Redesigning a two-helix minibinder against a thioredoxin domain-containing protein

The target is a thioredoxin domain-containing protein from Pseudomonadota, and the sequence shown may be one domain of a longer protein. Thioredoxin-like domains are often found in proteins that handle thiol redox chemistry.

Target sequence: MALMYTPDEKQNLKAPHFENLLGTDGEKYNLQKVQKESGFLVMFICNHCPYVKGIMDRLPQTMEKLQKMGFGVIAINSNDAIEYEEDNFDNMVTFAKNNKFTFPYVVDEKNIVADQYEAICTPDFFLFNADGNLEYRGRLDSSGKNPASEETVPELLNAAQEIAIGGSFSGKQIPSMGCSIKRSHSDSD

The binder is a minibinder of 65 residues, and two of its helices face the target.

Starting binder sequence: QEENREIIELLERMMEIQMARAIFFFDLYMETTDEEEQEFYRRMYRSAQRFYRMLKEILERLRRQ

The site on the target combined a greasy centre with a charged edge. Ile165 sat at the centre, with Gln161, Glu162, Ala164 and Gly166 around it on helices and Ser168 on a loop. Lys65, Lys68 and Met69 formed a second patch, close to Ser38. In the starting model, binder helix 1 placed Met19, Ala22, Ile23, Phe26 and Met30 against these surfaces. Helix 2 added Tyr45, Arg46, Gln49, Tyr52, Arg53 and Lys56.

Both the structures and the rankings described here were computed, not measured in a laboratory. Each variant was compared with the parent sequence, meaning the best-ranked design so far. A variant that ranked higher became the new parent; otherwise the parent stayed as it was.

Variant 1 combined F26Y on helix 1 with Y45R on helix 2. It ranked far lower than the parent sequence. Phe26 had rested on target Lys68 and Met69, and Tyr45 on Ile165. Neither new side chain had a reliably predicted position. Arginine's charge probably suited greasy Ile165 poorly, though the two mutations were not separated.

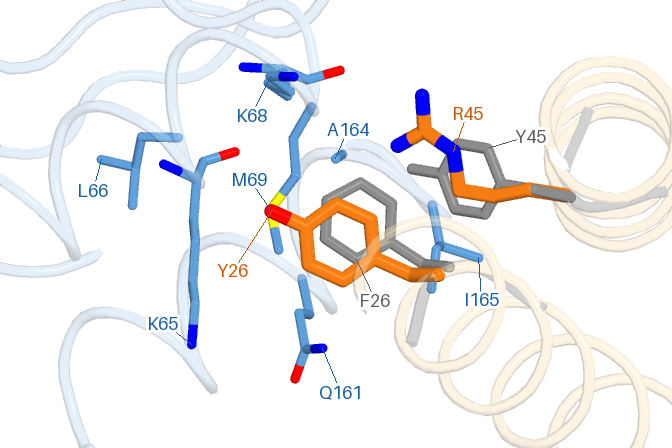
F26Y and Y45R laid onto the earlier design's pose, with the old side chains in gray, the new ones in orange and target residues including Lys68, Met69 and Ile165 in blue. Throughout, dashed lines are the polar contacts of just the one model drawn; a bond that most other predictions lack is treated as absent in the text.

Variant 2 carried F26V + Y45F + R46K, and it ranked lower. Val26 touched target Lys65 and Met69 but no longer Lys68, perhaps because valine is smaller than phenylalanine. Phe45 still met Ile165, and Lys46 kept the salt bridge to target Glu37 that Arg46 had made. Binder Asp27 even gained a salt bridge with Lys65, which did not make up the difference.

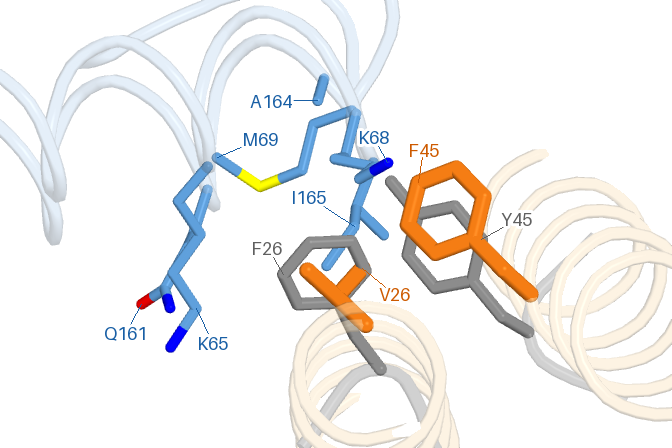
F26V and Y45F beside target residues Lys65, Lys68, Met69 and Ile165.

Next came M19R + D27L + Y45R, two changes on helix 1 and one on helix 2. This variant ranked far lower. Met19 had covered target Glu162 and Ile165, Tyr45 had also covered Ile165, and Asp27 had only grazed Gln161. The replacements could not be placed with confidence. Two new positive charges near Ile165 were a likely burden, but the blame cannot be divided.

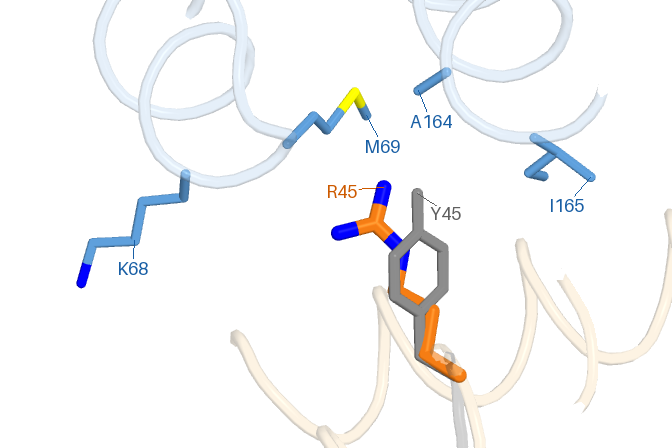
Y45R laid onto the earlier design's pose, near target residues Lys68, Met69, Ala164 and Ile165.

Variant 4 paired I23L on helix 1 with R46Y on helix 2. The parent sequence outranked it. Leu23 kept Gln161 and added Ile165, while Tyr46 gave up the salt bridge to Glu37 for contacts with Glu37 and Gly70 and hydrogen bonds to the backbone of Lys68 and Gly70. Tyr45 moved from Ile165 to Met69, and Met19 lost Glu162. More contacts did not mean a better rank; losing a charge pair may have mattered.

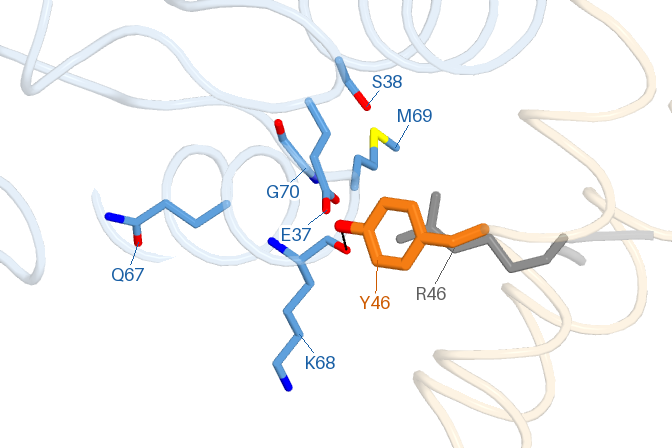
R46Y beside target residues Glu37, Lys68, Met69 and Gly70.

All three mutations in variant 5, I23Q + F26P + D27N, fell on helix 1. The variant ranked far lower. Ile23 had covered target Gln161, and Phe26 had covered Lys68 and Met69; the new side chains had no dependable placement. Proline commonly disrupts helices, so F26P is a plausible culprit, though not an isolated one.

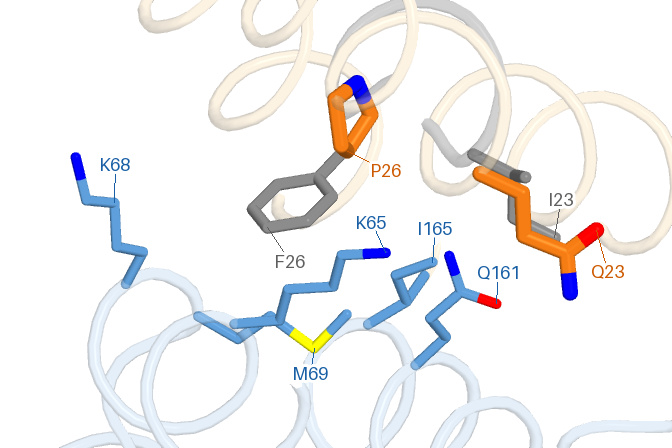
F26P and I23Q laid onto the earlier design's pose, with target residues including Lys68, Met69 and Gln161.

Variant 6 joined A22V on helix 1 to Q49M + Y52F + K56A on helix 2, and its rank dropped far below the parent's. Gln49 had made a hydrogen bond to the backbone of Ala164, and Lys56 had bonded to the backbone of Gly166 and to Ser168. Ala22 and Tyr52 had both touched Ile165. Methionine and alanine cannot replace those side-chain hydrogen bonds, which may explain part of the drop. The model gave no trustworthy new contacts.

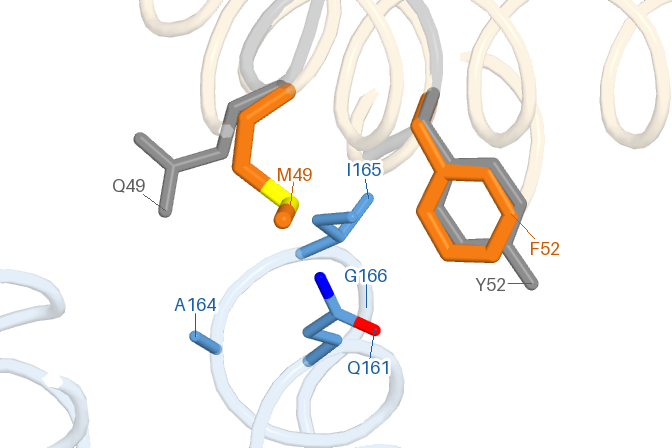
Q49M and Y52F laid onto the earlier design's pose, near target residues Ala164, Ile165 and Gly166.

With F26W on helix 1 and Y52Q + R53Q on helix 2, variant 7 also ranked far lower. Tyr52 had lain against target Ile165 and Gly166. Arg53 had touched the same pair and made hydrogen bonds to the backbone of Ala164 and Ile165. The new arrangement was too uncertain to read. Glutamine lacks tyrosine's ring and arginine's charge, a possible reason, while the part played by tryptophan remained unclear.

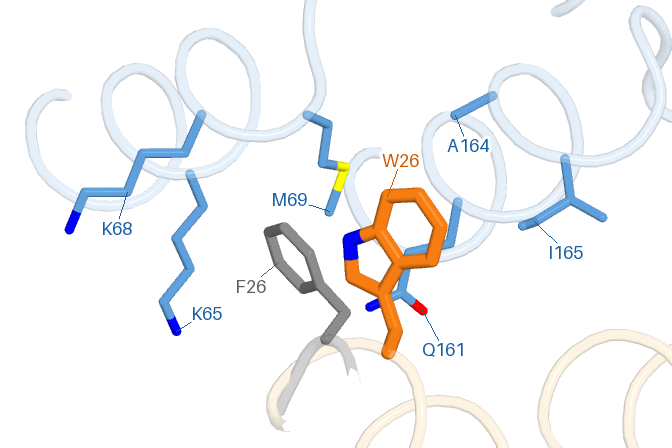
F26W near target residues Lys65, Lys68, Met69 and Ile165.

Variant 8 held I23M on helix 1 and Q49E on helix 2. It ranked far lower than the parent sequence. Ile23 had met target Gln161, and Gln49 had met Ile165 and the backbone of Ala164. No firm pose emerged for either replacement. Glutamate brought a negative charge to a site that includes Glu162, which may have hurt.

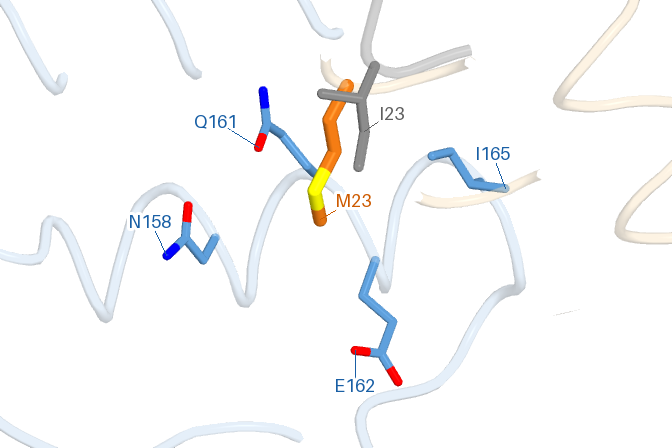
I23M near target residues Asn158, Gln161, Glu162 and Ile165.

Variant 9 changed only helix 2, with Y45N + R46Y + Q49L. Its rank was far lower. Tyr45 and Gln49 had both covered target Ile165, Arg46 had paired with Glu37, and Gln49 had bonded to the backbone of Ala164. The replacements could not be located reliably. Asparagine is smaller and more polar than tyrosine, so it probably offered Ile165 less cover.

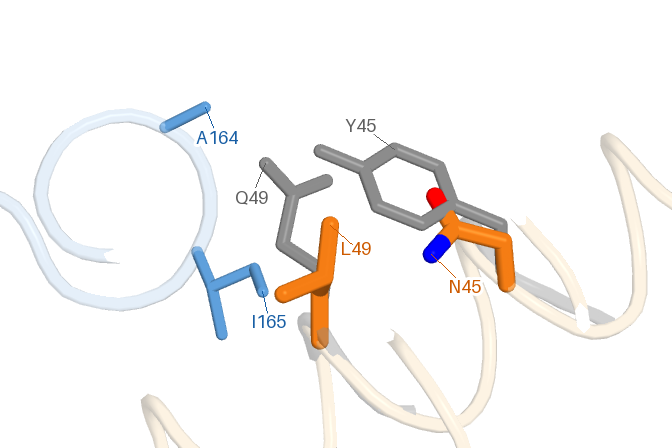
Q49L and Y45N laid onto the earlier design's pose, beside target residues Ala164 and Ile165.

Variant 10 brought together A22K + F26I + D27A on helix 1 and K56D on helix 2. Again the variant ranked far lower. Ala22 had touched Ile165, Phe26 had covered Lys68 and Met69, and Lys56 had bonded to Gly166 and Ser168. None of the new side chains was confidently placed. Exchanging small, uncharged alanine for lysine beside Ile165 was a plausible problem among several.

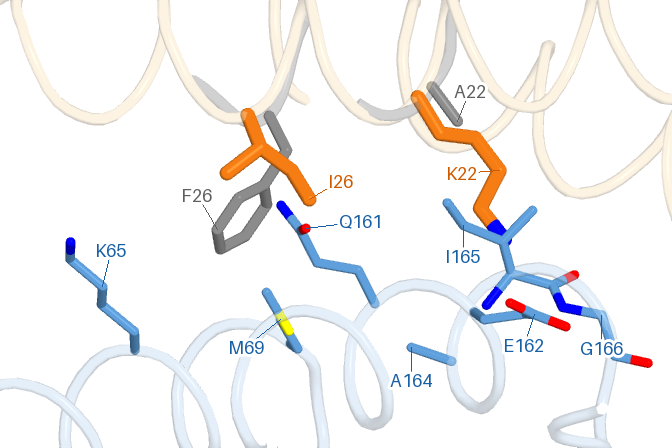
F26I and A22K laid onto the earlier design's pose, with target residues including Lys65, Met69 and Ile165.

In variant 11, M30D on helix 1 accompanied Q49K on helix 2. This variant ranked higher and became the parent sequence. Met30 had rested on target Lys68, whereas Asp30 formed salt bridges with both Lys65 and Lys68. Phe26 also reached Lys65. Lys49 kept Ile165 but lost the hydrogen bond to Ala164, while Met19 lost Glu162 and Tyr45 lost Ile165. An acidic side chain between two lysines probably helped, although the variant did not isolate it.

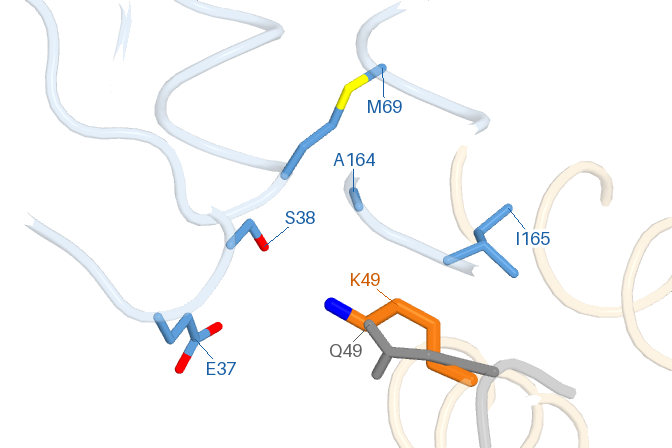
Q49K beside target residues Glu37, Ser38, Ala164 and Ile165.

Variant 12 altered the new parent with F26L + D30E on helix 1 and Y52E + R53W on helix 2. It ranked far lower. The parent's Phe26 covered Lys65, Lys68 and Met69, and its Arg53 bonded to the backbone of Ala164 and Ile165. The variant's contacts could not be read with confidence. Glutamate kept the acidic charge at position 30, so the likelier trouble lay elsewhere, perhaps in losing the charge of Arg53.

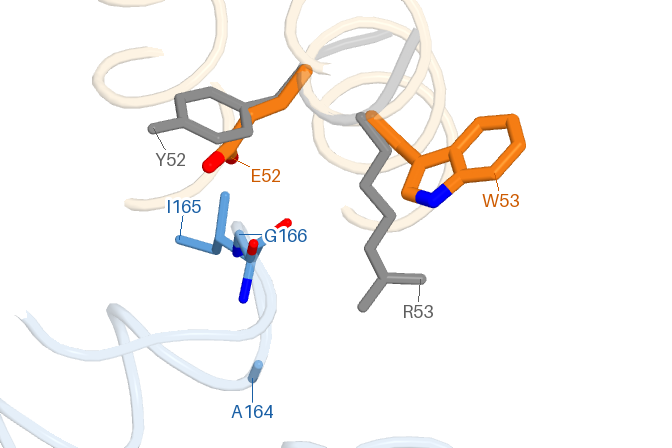
R53W and Y52E laid onto the earlier design's pose, near target residues Ala164, Ile165 and Gly166.

Variant 13 tested F26M on helix 1 with R53K on helix 2, and it ranked far lower. Lysine preserved the positive charge at position 53, and methionine remained greasy, yet neither had a settled predicted position. Methionine lacks phenylalanine's aromatic ring, which may have mattered over Lys65, Lys68 and Met69.

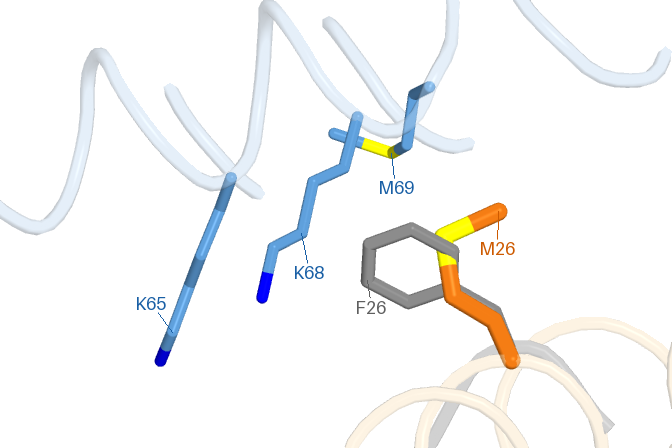
F26M near target residues Lys65, Lys68 and Met69.

Variant 14 took D27N on helix 1 and E39K + S47D on helix 2. It ranked higher than the parent sequence and replaced it. None of these three positions had a steady target contact before or after the change. The contacts therefore do not explain the gain, and the three mutations cannot be ranked against one another.

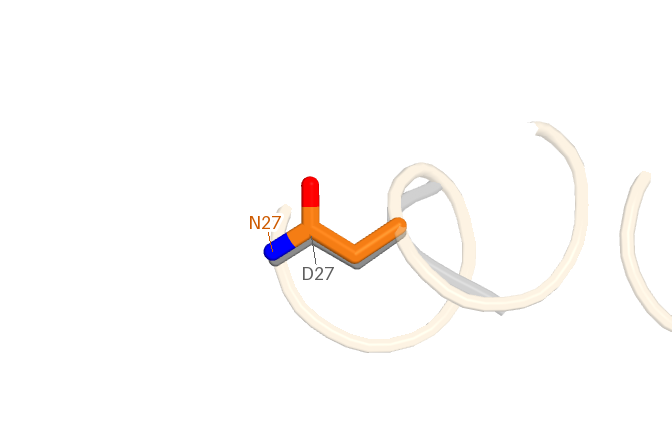
D27N on helix 1, with no target residue close enough to be drawn.

Variant 15 placed two lysines on helix 1 through M14K + I23K. The result ranked far lower. Met14 had no steady target contact, and Ile23 only brushed Gln161 and Ile165 in this parent. Neither lysine had a dependable pose. Putting a charge in place of greasy Ile23 was a reasonable suspect, but M14K could also have contributed.

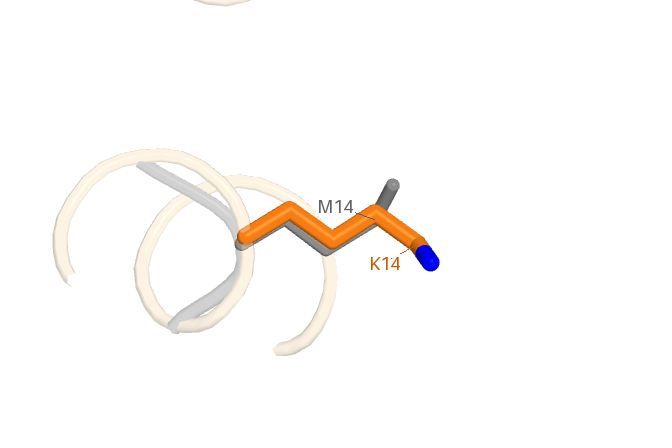
M14K laid onto the earlier design's pose, with no target residue close enough to be drawn.

Variant 16 spread E9R + A22G + F24K + E31A along helix 1. It ranked higher, and its sequence was carried forward. Gly22 only skimmed Ile165, where Ala22 had made fuller contact; the other three positions did not steadily touch the target. Nearby, Met19 regained Glu162, Ile23 regained Gln161, and Asn27 formed a hydrogen bond with Gln161, while Tyr45 gave up its contacts there. Glycine's smaller size may have allowed this shift, though the gain belongs to the set.

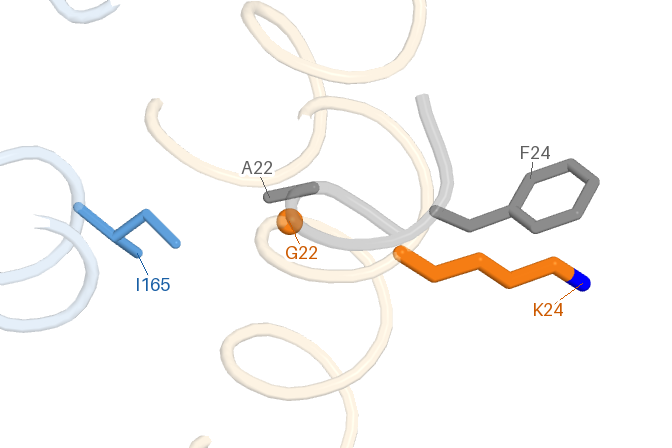
A22G and F24K near target residue Ile165.

Variant 17 combined F26L + D30S on helix 1 with K49Q on helix 2. This one ranked lower. Leu26 kept Met69 but lost Lys65 and Lys68, and Ser30 merely grazed Lys68 and Met69. Gln49 recovered the hydrogen bond to the backbone of Ala164, yet Tyr52 lost Ile165. Serine has no charge to pair with the two lysines, a likely part of the decline.

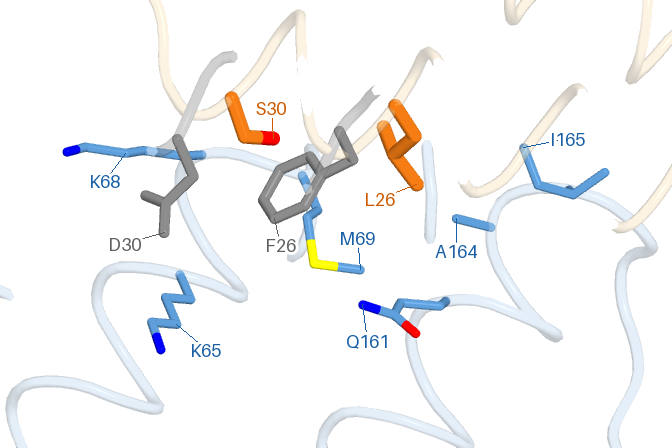
F26L and D30S near target residues Lys65, Lys68, Met69 and Ile165.

Variant 16 was therefore the best design overall, and it ranked far higher than the starting sequence, with a confidently predicted interface.

Final binder sequence: QEENREIIRLLERMMEIQMARGIKFFNLYDATTDEEEQKFYRRMYRDAKRFYRMLKEILERLRRQ

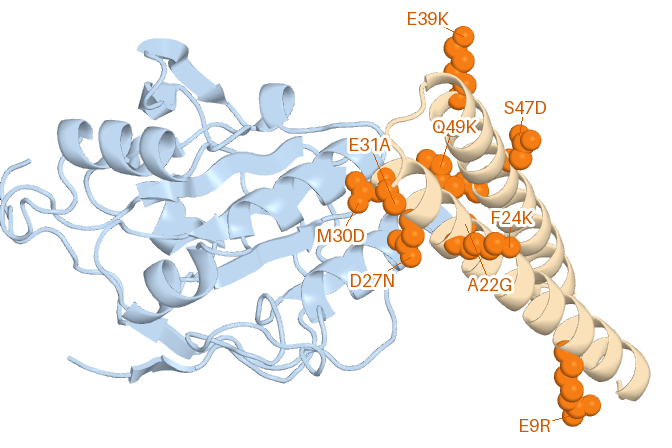
The whole final complex, with the target in pale blue, the binder in pale orange and the side chains that differ from the start as orange spheres.

The predictions favored a binder that matched each part of this site with its own chemistry. Over target Lys65, Lys68 and Met69, they favored Phe at position 26: every variant replacing it, whether with another aromatic, a smaller greasy residue or proline, ranked lower, though always alongside other mutations. Asp30 supplied the negative charge beside the two lysines. Serine there accompanied a lower rank, and glutamate was never tested alone.

Around Ile165, the predictions favored Met19, Tyr45 and Tyr52, with Ile23 beside Gln161. Charged or strongly polar replacements at these positions are best avoided, and even the milder changes Y45F, Y52F, I23L and I23M appeared only in variants that ranked lower. Position 22 seemed to want a small residue: glycine came with a gain, valine and lysine with losses. Lys49 was part of a higher-ranking pair, while methionine, glutamate and leucine there came with large drops.

At the far end of helix 2, the predictions favored keeping Arg53 and Lys56, whose side chains reached the target's backbone. No substitute tried at either position ranked higher. Finally, some gains came with mutations that barely touched the target, so positions outside the interface deserve attention too, even when the contacts cannot say why. Because nearly every lesson rests on combined mutations, single changes would be the clearest next test.